How does a small protein hold on to a surface where greasy and charged side chains lie side by side? Covering nonpolar groups pays, but a polar group stripped of its water needs a new partner. That was the problem posed by a largely helical site on a bacterial acyl-CoA dehydrogenase/oxidase N-terminal domain-containing protein.

The target sequence: MTGSETLESVAETHLTASDILARAKDLVPVLRERAADIEAARRLPADVVELLREAGVFRMAVPVSWGGPGMTSAQQTEVVEVLANGDASAAWCAMIGMDSGIYSHDHE

The starting design, an 84-residue minibinder with three helices: PLDEFKRSLKEILREFMEAMKEILEEVKDDEDLHELLMKGMKIKVKMFEVFLKRLAAGGVDTEFLREMARQALEEKRRMVRERR

Structure prediction before any mutation:
């Protein structure tokens, strides 16, 4: 028997705590490179926000019952601290928005 | 300078938390959403002491941080409206 249609959010539910941390670490050099642009704009550019969203940062405080990764507070703090090595304002954005990533940027 | 930065950041967090309390009252009958938002508030309080030192060391403009907090509140208010 072949499988039926997969759930719409399968890709989002595959990001584990270690996946999110690894992606956050990969963003550090990108955030360092963009830090001057971020400072000049006095906001996070939309493409930087999208990179954070794709890493799973805005879902890391979302519980499993809401489709989130089920991270502990220690794991969430580690991710925010890693991002701060790249850019402190991006880490602030992650901390302030870590439980709000249910809606995408393109929702109208 | 450090004490002034800390005071400003505490004010920003306090303002954010007061606005979140208003949002929580608006959704008190939505048990699942209320619990989600409450847990998010608790995590931010827990992180504040750790994160304060990193922000102070980075010299980040506090007005920039305030704008991000305002945007996060706007997104939460939009989510509440759409869930209604």
């Amino acid at each position: 028997m072949t499988g039926s249609e997969t759930l719409e959010s399968v890709a989002e539910t595959h990001l584990t705590a270690s996946d999110i941390l690894a992606r956050a670490k990969d963003l550090v050099p990108v955030l360092r490179e963009r830090a001057a642009d971020i400072e000049a704009a006095r906001r996070l550019p939309a493409d930087v926000v999208e990179l954070l969203r794709e890493a799973g940062v805005f879902r890391m405080a979302v519980p499993v019952s809401w489709g989130g990764p089920g991270m502990t507070s220690a794991q969430q703090t580690e991710v925010v601290e890693v991002l701060a090595n790249g850019d402190a304002s991006a880490a602030w954005c992650a901390m302030i928005g870590m439980d709000s990533g249910i809606y995408s940027h393109d929702h109208e | 300078p450090l004490d002034e930065f800390k005071r400003s950041l505490k004010e920003i967090l306090r303002e954010f938390m007061e606005a979140m309390k208003e949002i929580l009252e608006e959704v008190k009958d939505d048990e699942d959403l209320h619990e989600l938002l409450m847990k998010g508030m608790k995590i931010k309080v827990k992180m504040f002491e750790v994160f304060l030192k990193r922000l102070a060391a980075g010299g980040v403009d506090t007005e920039f941080l305030r704008e991000m907090a305002r945007q996060a509140l706007e997104e939460k208010r939009r989510m509440v409206r759409e869930r209604r």

Nothing here was measured: the structures were computed, and each outcome was inferred from how a prediction model rated the interface. Every design was built on the best one so far, the reference, and compared with it.

## Design 1

So here was the deal with the L33F and E82A variant: it was predicted to bind worse. The binder's Phe33 rested on the target's Trp66, as leucine had, and Ala82 gave up only a faint touch on the target's Tyr103 and His107. The contacts offered little explanation.

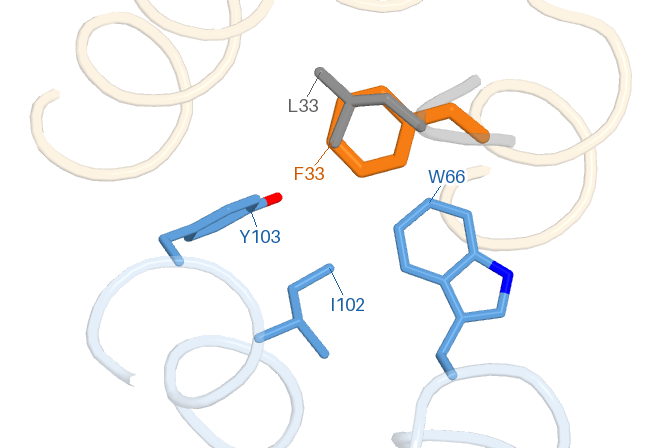
L33F beside Trp66, Ile102 and Tyr103, with the old side chain gray, the new one orange and target residues blue. Throughout, dashed lines are the polar contacts of just the one model drawn; only those that persist from model to model count as bonds in the text.

## Design 2

After L9K, D61Y and L65H, predicted affinity was far lower. The binder's Leu9 and Leu65 had lain against the target's Trp92, and its Asp61 against the target's Arg42. The variant could not be placed reliably, perhaps because polar side chains suited the broad tryptophan ring poorly.

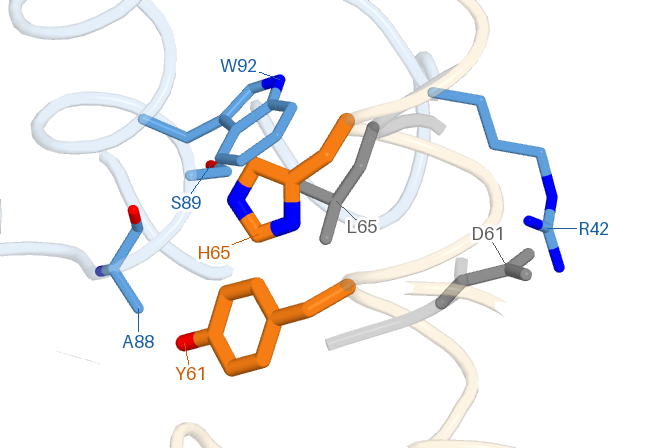
L65H and D61Y, laid onto the earlier pose, with target Arg42, Ala88, Ser89 and Trp92.

## Design 3

With L36Q, F51A and M79I, the modelled association deteriorated. The binder's Gln36 and Ile79 kept their predecessors' partners. Its Phe51, however, had covered the target's Ala91, Trp92 and Met95, and alanine held none of them. That uncovered nonpolar patch was a plausible cost. The starting design remained the reference.

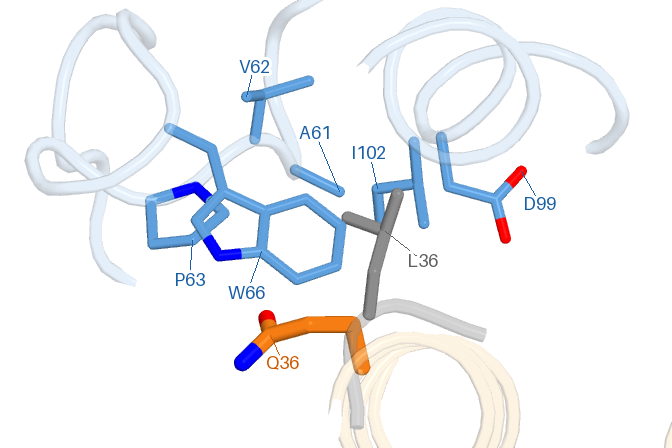
L36Q with target Pro63, Trp66 and Ile102.

## Design 4

If L37I, K46R and F51L were made, the model suggested, binding would be greatly improved. The binder's Leu51 kept the target's Ala91 and Met95 and exchanged Trp92 for Val80, so a flexible, branched side chain may have fitted better than a flat ring. The binder's Ile37 newly reached the target's Tyr103, as did its Lys76 and Val80, while Arg46 found no lasting partner. The credit could not be divided, and all three mutations entered the new reference.

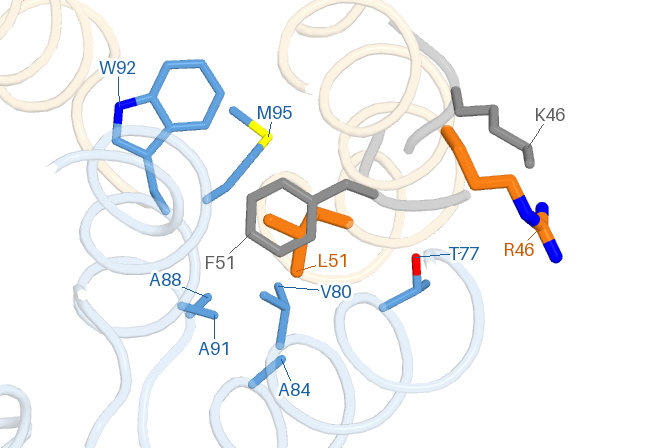
F51L and K46R with target Thr77, Val80, Ala91, Trp92 and Met95.

## Design 5

M47A and K76H, when placed in the reference, shifted predicted binding unfavorably. The binder's Met47 had spanned the target's Gln76, Thr77, Val80, Met95 and Met98, whereas alanine reached only Val80 and Met95. The binder's His76 hydrogen-bonded to the target's Tyr103 but lacked lysine's salt bridge to Asp99. Either loss could have mattered.

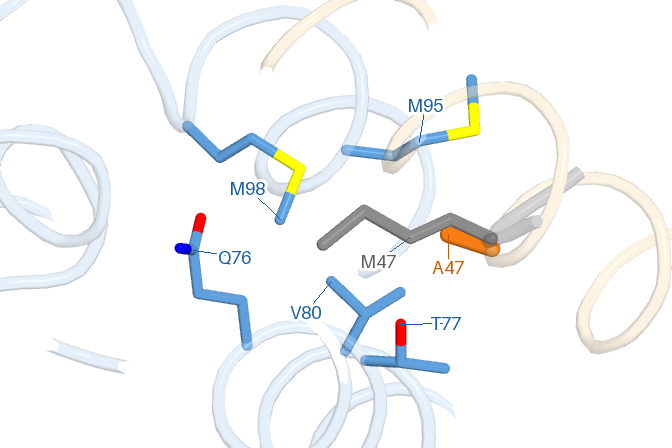
M47A with target Gln76, Thr77, Val80, Met95 and Met98.

## Design 6

The D61F and F64I variant was predicted to bind far worse. The binder's Asp61, in the loop before helix 3, had paired with the target's Arg42, a salt bridge that phenylalanine could not make. The binder's smaller Ile64 kept the target's Arg42 and Arg43 but lost Ile38 and Ser89. This corner seemed to favor an acid with a broad ring nearby.

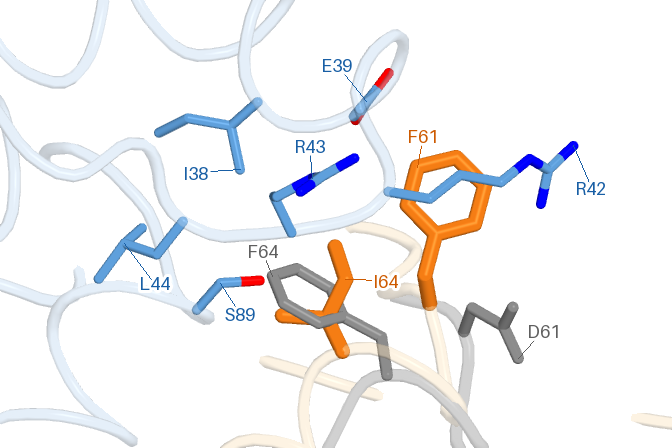
F64I and D61F with target Ile38, Glu39, Arg42, Arg43 and Ser89.

## Design 7

Here was the story with I43L, L51M and L65F: predicted binding was much weaker. The binder's Leu43 and Phe65 kept their predecessors' partners, but Met51 left the target's Val80, Ala91 and Met95 for Ala84 and Trp92. Elsewhere, the binder's Phe16 came off the target's Ile96. The new shapes may have changed how the helices sat.

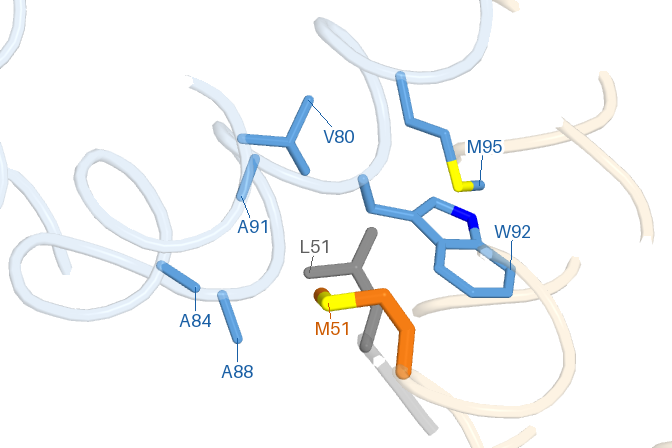
L51M with target Val80, Ala84, Ala91, Trp92 and Met95.

## Design 8

After L33M and Q71H, computed affinity was lower. The binder's Met33 kept the target's Ile102 and added Tyr103, while position 71 stayed clear of the target. The contacts did not explain the decline.

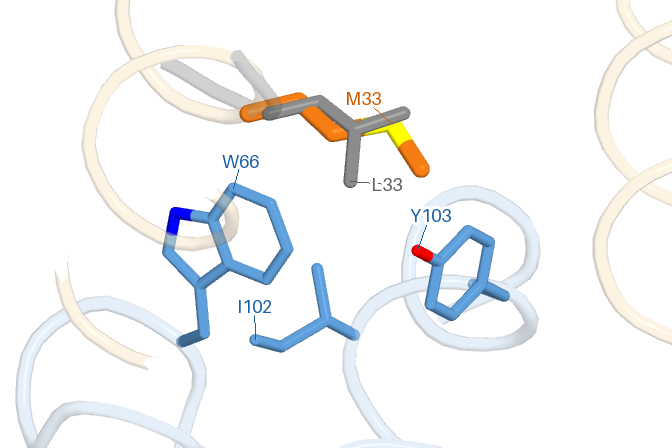
L33M with target Trp66, Ile102 and Tyr103.

## Design 9

With M20L, L55I and V60A, the predicted association weakened. The binder's Leu55 had rested on the target's Ala88 and Trp92, but isoleucine merely grazed Ala88, and Leu20 lost a faint touch on the target's Tyr103. The binder's Ala60 gained the target's Arg43 and a backbone hydrogen bond to Ser89. Meanwhile, binder residues 33 and 37 lost their hold, hinting at a shift of the whole helix.

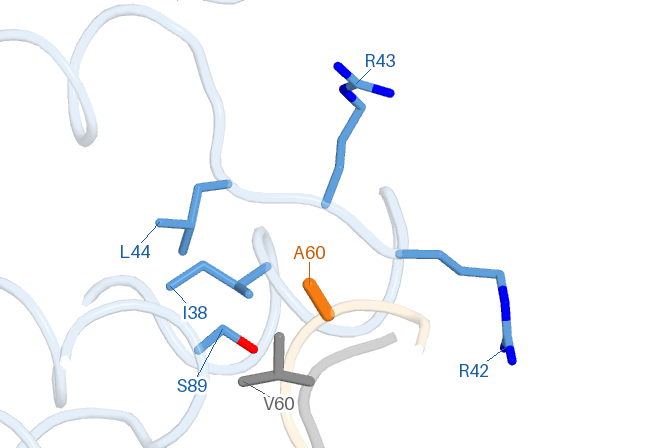
V60A, with the old binder laid onto the new pose, beside target Arg42, Arg43 and Ser89.

## Design 10

If L51A and L65A were made, binding would be expected to suffer badly. As in design 3, the binder's Ala51 lost its grip on the target. Its Ala65 still touched and hydrogen-bonded to the target's Trp92, but its Met68 slipped off that residue. Removing both leucines probably left the central nonpolar patch underfilled.

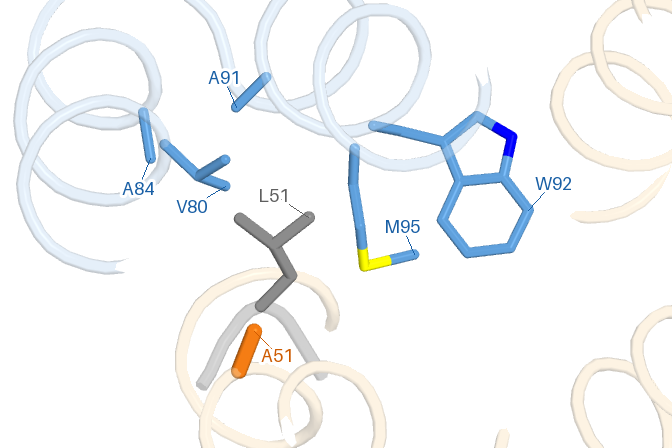
L51A with target Val80, Ala91, Trp92 and Met95.

## Design 11

L33G and L51I, placed in the reference, moved predicted binding sharply downward. The binder's Gly33 hardly reached the target's Ile102, and glycine also tends to loosen a helix. The binder's Ile51 kept the target's Val80 but traded Ala91 and Met95 for Trp92. Isoleucine matches leucine in size but branches nearer the backbone, which may have limited its reach.

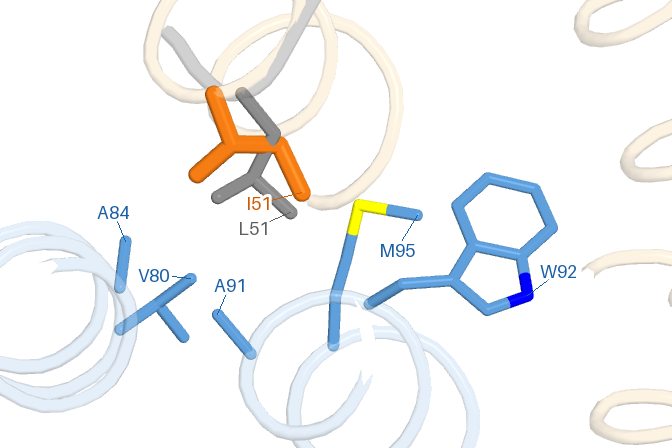
L51I with target Val80, Ala91, Trp92 and Met95.

## Design 12

The I37V, I43V and L51Y variant bound far worse in the prediction. The binder's Val37 kept the target's Tyr103, but Val43 lost the target's Met98. The binder's Tyr51 added the target's Ala84 and Trp92 and a hydrogen bond to the Ala88 backbone, yet lost Met95. Neighboring contacts with the target's Glu81 also went, suggesting that the ring took too much room.

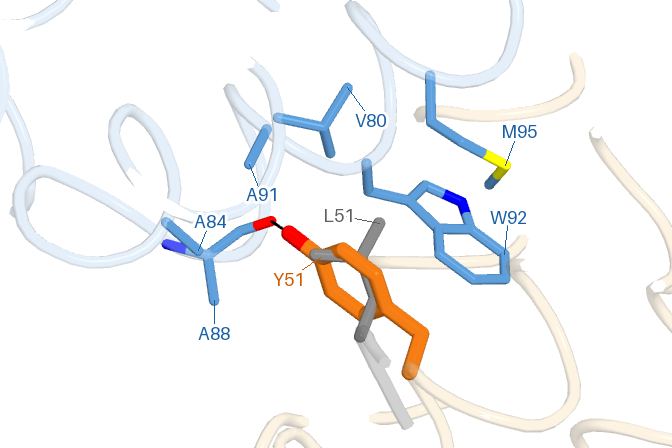
L51Y with target Val80, Ala84, Ala88, Ala91, Trp92 and Met95.

## Design 13

So here was the deal with G40S and I43T: the variant was predicted to bind better. The binder's Gly40 had only skimmed the target's Met98 and Asp99, whereas serine nestled against both and hydrogen-bonded to Asp99. The binder's Thr43 kept isoleucine's partners, the target's Ser73 and Met98, added Gln76, and hydrogen-bonded to Ser73. Nearby, the binder's Arg46 settled onto the target's Ala74 and Thr77. Small hydroxyl side chains apparently supplied polar partners without crowding. Both mutations were carried into the new reference.

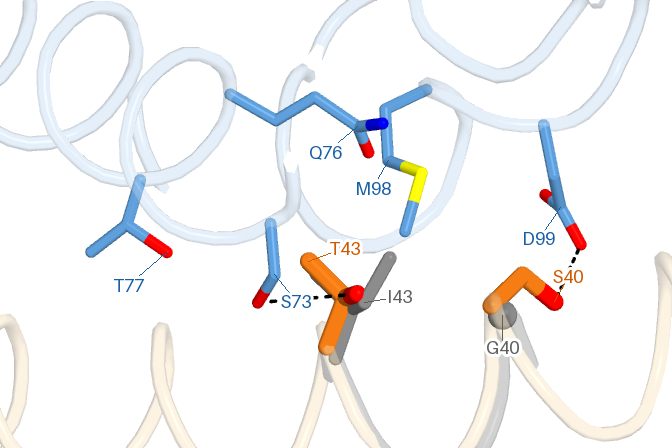
I43T and G40S with target Ser73, Gln76, Met98 and Asp99.

## Design 14

After D32E and V60A, predicted affinity was about the same. The binder's longer Glu32 reached the target's Trp66, which aspartate had only brushed, and Ala60 was as peripheral as valine. These edge positions seemed tolerant, and neither mutation was kept.

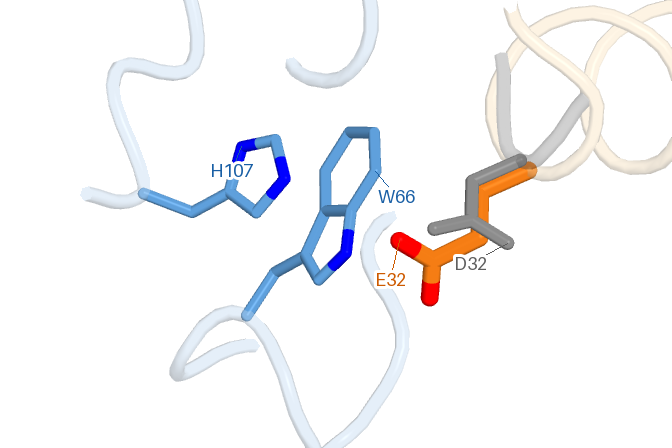
D32E with target Trp66 and His107.

## Design 15

With D32E, L55I and M68E, the modelled association seemed to hold. The binder's Glu32 hydrogen-bonded to the target's Trp66, and Ile55 kept the target's Trp92 but not Ala88. The binder's Glu68 gave up methionine's contacts with the target's Ser89 and Trp92 and formed a salt bridge to Arg43. The binder's existing bridges from Arg54 and Asp61 disappeared, so gains and losses may have cancelled. The reference stayed.

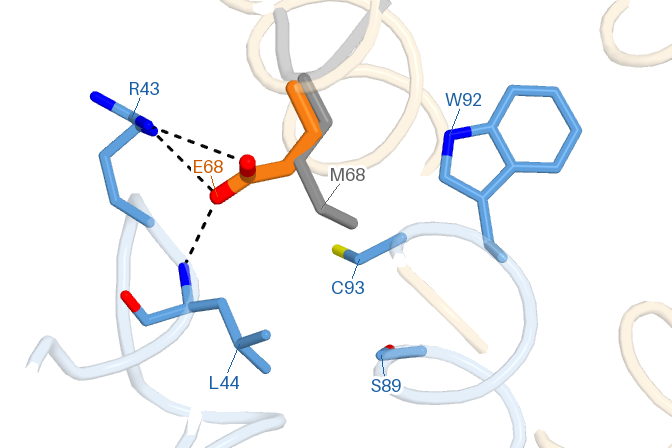
M68E with target Arg43, Leu44, Ser89, Trp92 and Cys93.

## Design 16

If M20Y, K44R and M68L were made, predicted binding would be severely compromised. The binder's Tyr20 hydrogen-bonded to the target's Asp99, and Arg44 kept lysine's salt bridge there while adding a hydrogen bond to the target's Ile96 backbone. The binder's Leu68 lost the target's Ser89, and its Ser40 lost the target's Met98. Crowding around Asp99 was possible, but the contacts did not account for so large a drop.

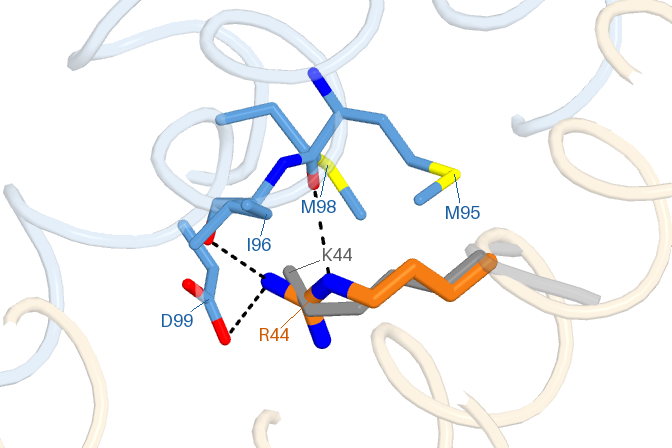
K44R with target Met95, Ile96, Met98 and Asp99.

## Design 17

L33F and L36F, when placed in the reference, shifted computed binding very unfavorably. The binder's Phe33 moved from the target's Ile102 to Trp66, and Phe36 added the target's Ala61 and Asp99 to leucine's partners. Farther along, binder residues 37, 40 and 44 all lost interactions, as though the rings had propped helix 2 away from the target.

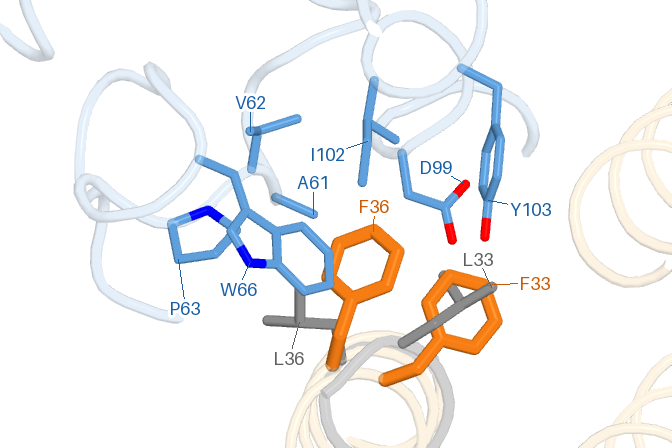
L36F and L33F with target Ala61, Pro63, Trp66, Asp99 and Ile102.

## What the target wanted

The best was design 13, carrying L37I, G40S, I43T, K46R and F51L. It had a confidently modelled interface and was predicted to bind far better than the starting design.

Its sequence: PLDEFKRSLKEILREFMEAMKEILEEVKDDEDLHELIMKSMKTKVRMFEVLLKRLAAGGVDTEFLREMARQALEEKRRMVRERR

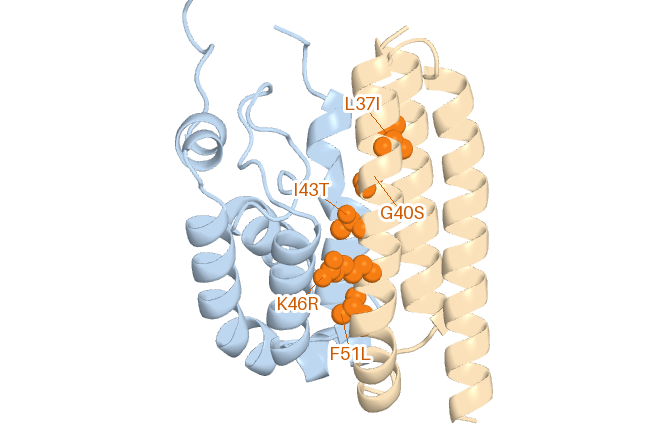
The final complex, with the target pale blue, the binder pale orange and side chains that differ from the start as orange spheres.

Because mutations always came in groups, preferences at single positions remained inferences. The predictions favored a nonpolar center, with the binder's Met47 and Leu51 on the target's Val80 and Met95, and its Leu55 and Leu65 on the target's Trp92. Toward the start of helix 2, they favored aliphatic side chains at binder positions 33, 36 and 37, facing the target's Pro63, Trp66, Ile102 and Tyr103.

Between these patches, they favored small hydroxyl side chains at binder positions 40 and 43, for the target's Asp99 and Ser73. The favored design also set the binder's Lys44 and Lys76 against the target's Asp99, its Arg54 against the target's Glu81, and its Asp61 and Phe64 against the target's Arg42.

The predictions disfavored designs that shortened binder residues 47 or 51, replaced Leu51 even with a close relative, or put rings at 33 and 36. Above all, they favored side chains that fitted without displacing their neighbors, since extra contacts at one position often came with losses elsewhere.